# A nanobody on the helices of a bacteriocin immunity protein

The target was a bacteriocin immunity protein from Lactobacillales. Its site was a largely helical surface where acidic and polar side chains lay beside hydrophobic ones.

Target sequence: MMESQKAEEMMDQISQAYGDKEIQELPEVQKFLLVNAQLLEKTEACGLVATKICKEIALYAFSHQRSFPKALGELHSQLKHEAMKYDATAMAAILLPVWF

Starting nanobody: QVQLVESGGGLVQAGDSLRLSCAASGLTISDYNMGWFRQAPGREREFVASIRKSGRTLYGTDSVKGRFAISRDNAKNTMYLQMNSLKPEDTAVYYCAALGILIIGYDALYWGQGTQVTVSS

A model of the two together, with the target as the first chain:
């Protein structure tokens, strides 16, 4: 199913975050990563998936200001360019809060 | 019934090479993402390398990424790990696994029983 090089690279990035020790202890983070990995596998819609993940990370960062996992920040950094290309109007929704 | 059987482990000296094999039965490896993991005494199991159905590879650390190469032979239903320039810190039990879409650790569908690799200085 998943044949595009971009989609496979994005799946590797999601997988590395999913395997992070800190994220392994956070079921809600694991859940949104898995749901979006499944969407990426089914659709190969890299822009859509990058946007959805970045939005979830931003929401998580807003509600977890002092306990924000470093690996989520790394994933956000890896995906944000693709997300912003896909939906420039989502820019405010996918940016991390300034206190990070 | 699904079985993954590792072989090719042993005692070698630092600088040597070793090739591990993972022979599969009860599943067709070309239908799965496949991976190698290792566990040293007193340490947690760690990701070494994976190969997706497409052939795309991923390696766990920079140290492994220059020295180890994962591959597979679909006709023999066997996956391999070529380990070059072995170091004492590579000493561990090596496991093969059949993986889901998230290829690190928690998504393993099947595990092998492991093969010991010991690297002496």
């Amino acid at each position: 199913m998943m044949e595009s090089q971009k989609a496979e690279e994005m799946m590797d990035q999601i997988s590395q975050a999913y395997g992070d020790k800190e994220i392994q202890e956070l079921p809600e983070v694991q859940k949104f990563l898995l749901v979006n990995a499944q969407l990426l596998e089914k659709t190969e819609a890299c822009g859509l998936v990058a946007t959805k993940i970045c939005k979830e990370i931003a929401l998580y960062a807003f509600s977890h200001q002092r306990s924000f996992p470093k690996a989520l920040g790394e994933l956000h950094s890896q995906l944000k360019h693709e997300a912003m290309k896909y939906d420039a109007t989502a820019m405010a929704a996918i940016l991390l809060p300034v206190w990070f | 019934q699904v079985q993954l059987v590792e072989s090719g482990g042993g005692l070698v000296q630092a600088g040597d090479s070793l090739r591990l094999s993972c022979a599969a039965s009860g599943l067709t490896i070309s239908d799965y993402n496949m991976g190698w993991f290792r566990q040293a005494p007193g340490r947690e199991r760690e990701f070494v390398a994976s190969i997706r159905k497409s052939g795309r590879t991923l390696y766990g650390t920079d140290s492994v990424k220059g020295r180890f190469a994962i591959s597979r032979d679909n006709a023999k239903n066997t996956m391999y790990l070529q380990m070059n320039s072995l170091k004492p810190e590579d000493t561990a039990v090596y496991y093969c696994a059949a993986l889901g879409i998230l290829i690190i650790g928690y998504d393993a569908l099947y595990w092998g029983q492991g093969t010991q690799v010991t690297v002496s200085s």

All structures and binding outcomes here were computed, not measured. Numbering runs sequentially along each chain, without an antibody scheme.

The nanobody's CDR2 loop faced target E8, E9, M11 and D12, while CDR3 covered the surface around S15, Y18 and A37. Each candidate was made from, and compared with, the best design so far, called the reference.

## 1. L102E

Binder L102, in CDR3, rested against target I14, S15, Y18, L34 and A37. Edited by L102E, the nanobody was predicted to bind less strongly. No reliable pose emerged, probably because a carboxylate is costly to bury in so hydrophobic a patch.

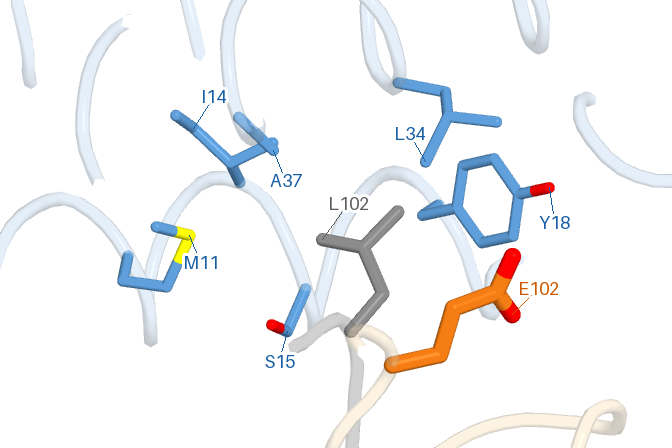
L102E overlaid on the earlier pose near target I14, Y18 and L34, with the old side chain gray, the new one orange and target residues blue. Here and below, any dashes link polar atoms that lie close in one sampled model; the discussion ignores those that don't recur across predictions.

## 2. S54I/Y106T

Binder S54, in CDR2, hydrogen-bonded to target E8, and Y106, in CDR3, touched target Q24. The pair yielded a looser predicted grip. The pose became uncertain. Isoleucine lacks serine's hydroxyl, but either edit could have been responsible.

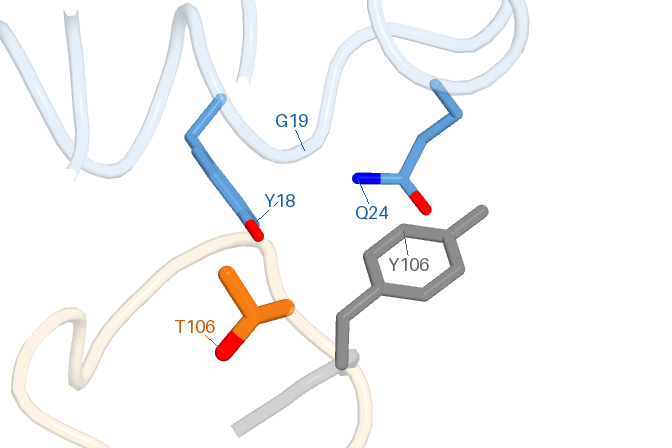
Y106T with target Y18, G19 and Q24.

## 3. I101P/I104M

In CDR3, I101 lay against target A37, Q38 and E41, and I104 against Q16 and G19. With both edits introduced, computed binding held about steady, and the reference stayed.

P101 met target M11 and E41 and made a backbone hydrogen bond to S15, while M104 added contact with S15. These gains may have offset the loss of A37 and Q38.

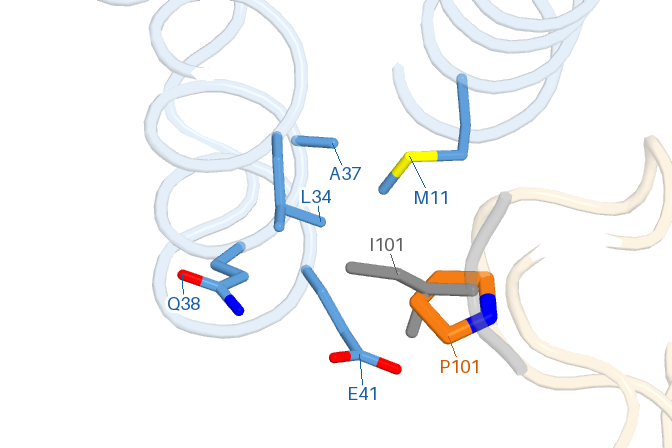
I101P with target M11, A37, Q38 and E41.

## 4. R52N/Y106L

Binder R52, in CDR2, leaned on target M11 and formed a salt bridge with D12, while Y106 touched Q24. Put simply, this candidate was expected to stick less tightly. It found no dependable pose. Losing the bridge was a plausible cause, though Y106L could have contributed.

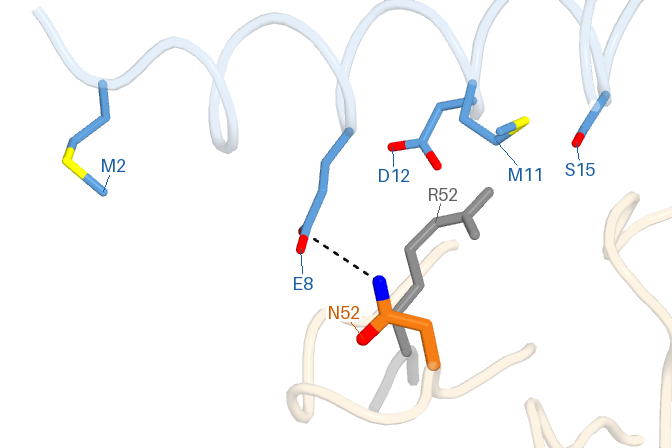
R52N with target M11, D12 and S15.

## 5. I103K

Binder I103, in CDR3, only grazed target D12 and S15. The prediction for I103K was far looser binding. No credible pose remained, despite the nearby acid. A long, charged side chain may have suited the space or the loop's shape poorly.

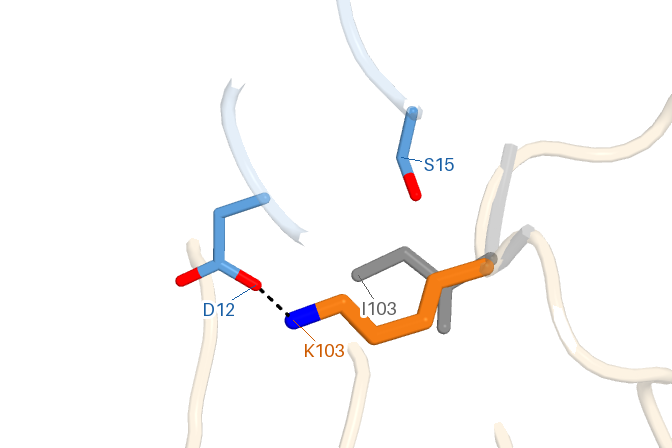
I103K with target D12 and S15.

## 6. I103V

The same isoleucine, brushing target D12 and S15, was shortened by one carbon. All told, the I103V variant bound more strongly in the model and became the reference.

The V103 backbone hydrogen-bonded to target S15, and binder Y106 gained contact with Y18. The smaller side chain probably let the loop settle closer.

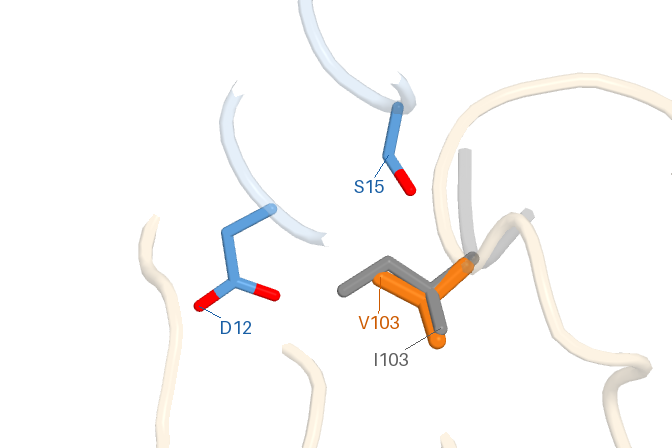
I103V with target D12 and S15.

## 7. V103Y

Binder V103 held target S15 through its backbone. Edited to tyrosine, the nanobody was predicted to bind less strongly.

Y103 touched target M11, D12 and S15 and hydrogen-bonded to D12, while binder D107 bonded to Y18. However, the backbone bond to S15 disappeared, as did Y106's contact with Y18. The ring's bulk may have displaced the loop.

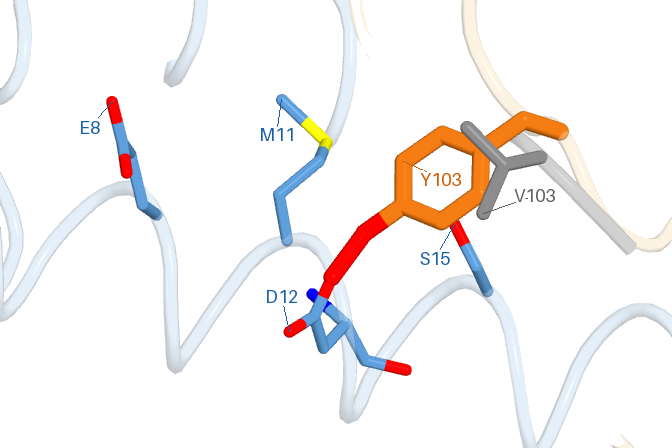
V103Y with target M11, D12 and S15.

## 8. R56E/I101V

Binder R56, in CDR2, lay along target E8 and E9 and bridged to D12, while I101 touched A37, Q38 and E41. These edits yielded a weaker computed grip.

E56 lost the bridge and put negative charge near target E8. V101 kept its neighbours and added M11, and binder R52 bonded to E8's backbone, but L102 lost A37. Repulsion was a likely cause, although neither edit was isolated.

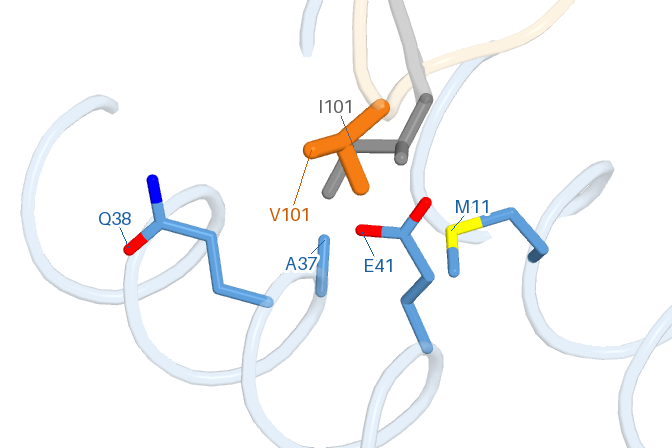
I101V with target M11, A37, Q38 and E41.

## 9. R56K

This edit kept the positive charge with which binder R56 paired with target D12, beside E8 and E9. Introducing it gave looser predicted binding. The pose was unresolved, suggesting that arginine's reach and broad guanidinium group mattered beyond charge alone.

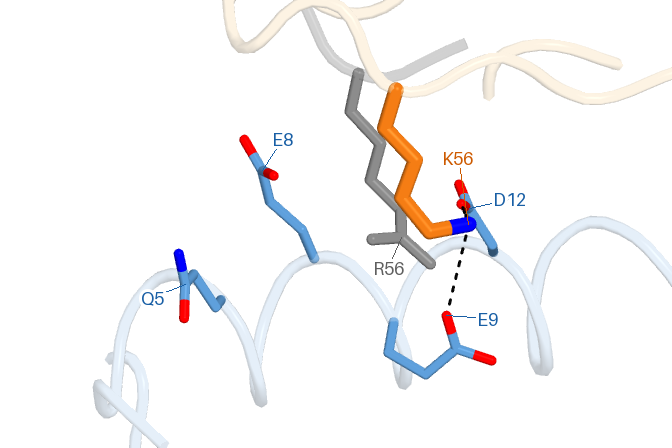
R56K with target E8, E9 and D12.

## 10. R56N

Binder R56, spanning target E8, E9 and D12, was replaced by a short, neutral amide. Put simply, the nanobody was expected to hold less tightly. N56 hydrogen-bonded to D12, apparently a poor substitute for the salt bridge and the packing along both glutamates.

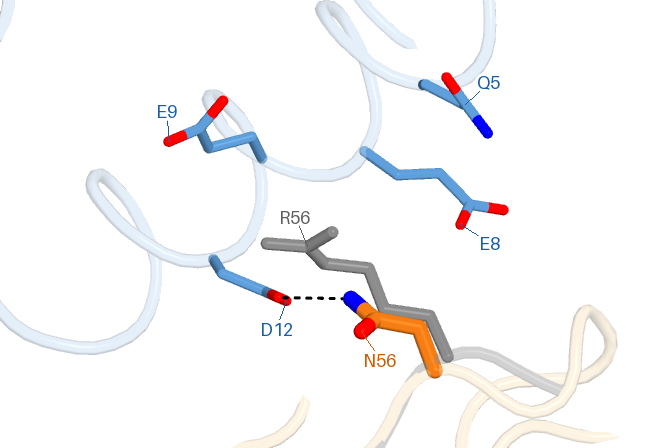
R56N with target E8, E9 and D12.

## 11. K53R/Y106P

Binder K53, in CDR2, had no stable target contact, whereas Y106 lay against target Y18 and Q24. The prediction was tighter binding, and both edits entered the reference.

R53 also lacked a stable partner, P106 merely skimmed Y18 and Q24, and binder I101 gained target M11. Proline may have stiffened CDR3 usefully, but neither edit could be credited alone.

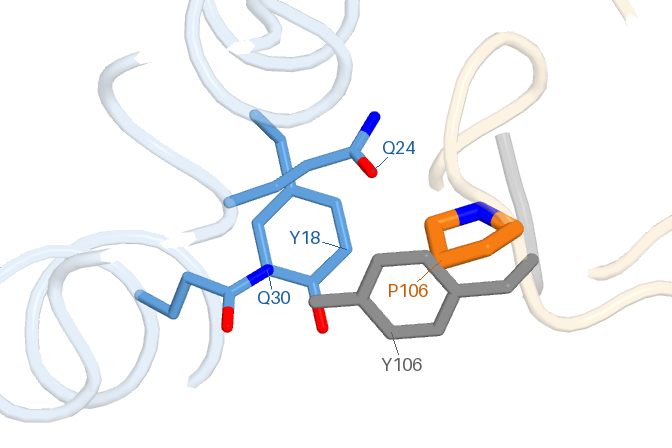
Y106P with target Y18, Q24 and Q30.

## 12. V103L

Binder V103, bonded through its backbone to target S15, was enlarged to leucine. All told, the variant bound more weakly in the model.

L103 only grazed D12 and S15. The backbone bond passed to binder L102, and I104 lost target Q16. Like isoleucine, lysine and tyrosine, leucine seemed too large here.

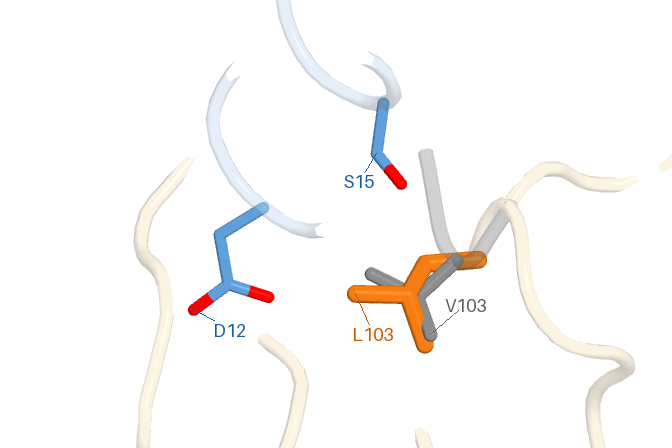
V103L with target D12 and S15.

## 13. R53G

Binder R53 had no lasting contact with the target. Edited to glycine, the nanobody was predicted to bind less strongly. G53 had none either, so contacts did not explain the result. Glycine may have loosened CDR2, or the lost charge may have mattered at a distance.

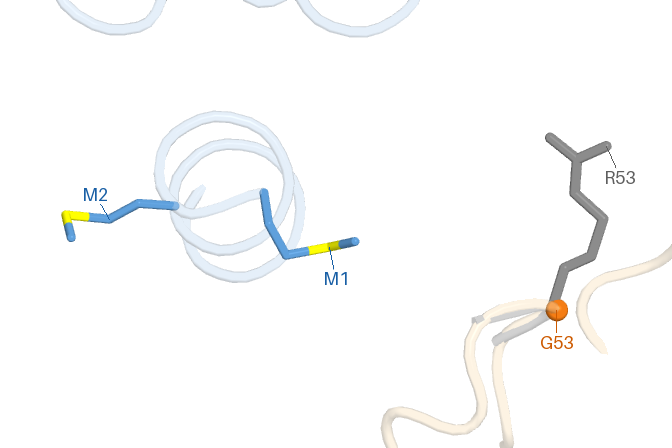
R53G with target M1 and M2.

## 14. R52M

Binder R52 touched target M11 and paired with D12. R52M yielded a far weaker predicted grip. No trustworthy pose was found. Methionine offers a long, flexible chain but no charge, which implicated the salt bridge.

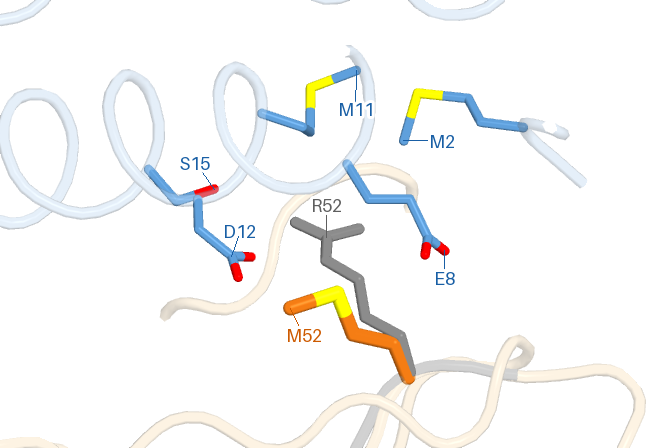
R52M overlaid on the earlier pose near target M11, D12 and S15.

## 15. I104M

Binder I104 now rested on target S15, Q16 and G19. Introducing I104M, this time without I101P, gave tighter computed binding, and the edit was kept.

M104 retained S15 and Q16 but left G19, while binder R52 gained a hydrogen bond to S15. The unbranched side chain may have allowed both loops to seat better.

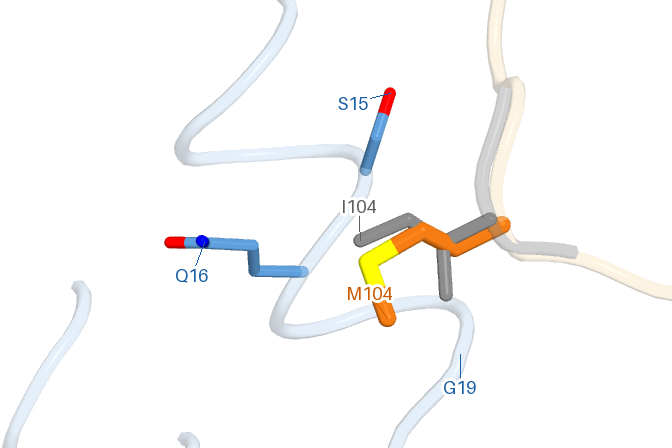
I104M with target S15, Q16 and G19.

## 16. L102Q

Binder L102 still occupied the patch formed by target I14, S15, Y18, L34 and A37. Put simply, L102Q was expected to stick far less tightly. The model could not place it with confidence. Since glutamate also fared poorly, the likely problem was polarity rather than charge alone.

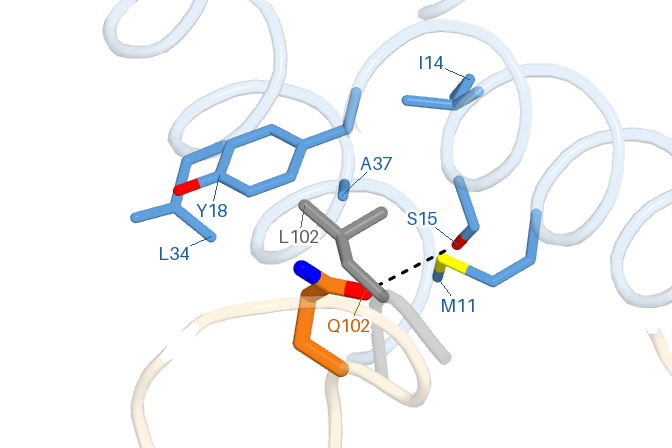
L102Q with target I14, Y18, L34 and A37.

## What the target favored

The best design carried K53R/I103V/I104M/Y106P. It was predicted to bind far better than the starting nanobody, with moderate confidence in its modelled interface.

Final nanobody: QVQLVESGGGLVQAGDSLRLSCAASGLTISDYNMGWFRQAPGREREFVASIRRSGRTLYGTDSVKGRFAISRDNAKNTMYLQMNSLKPEDTAVYYCAALGILVMGPDALYWGQGTQVTVSS

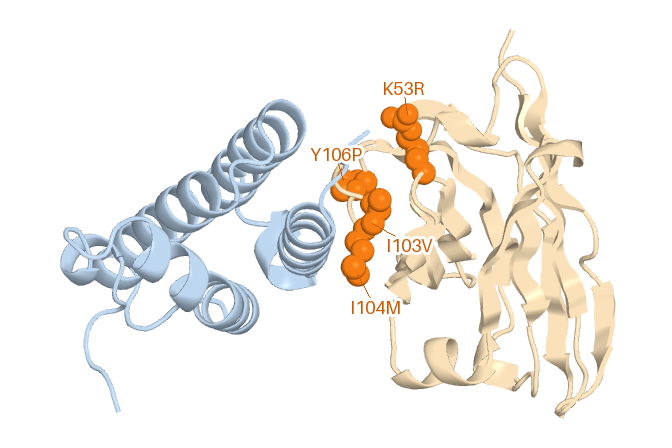
The final complex, with the target pale blue, the binder pale orange and side chains that differ from the start as orange spheres.

In CDR2, the predictions favored arginines at binder positions 52 and 56, both paired with target D12, with S54 hydrogen-bonding to E8. Arginine, which reached target M1 in the final model, was preferred to glycine at 53.

In CDR3, they favored leucine at 102 in the hydrophobic patch, flanked by I101 against target M11, A37, Q38 and E41. Position 103 did best with a small valine, its backbone bonded to S15, and 104 with methionine over S15 and Q16. Binder P106 and D107 met target Y18, although proline's own contribution remained untested.

The predictions argued against polar residues at 102, anything larger than valine at 103, and replacing either arginine at D12, even with lysine in the case of 56.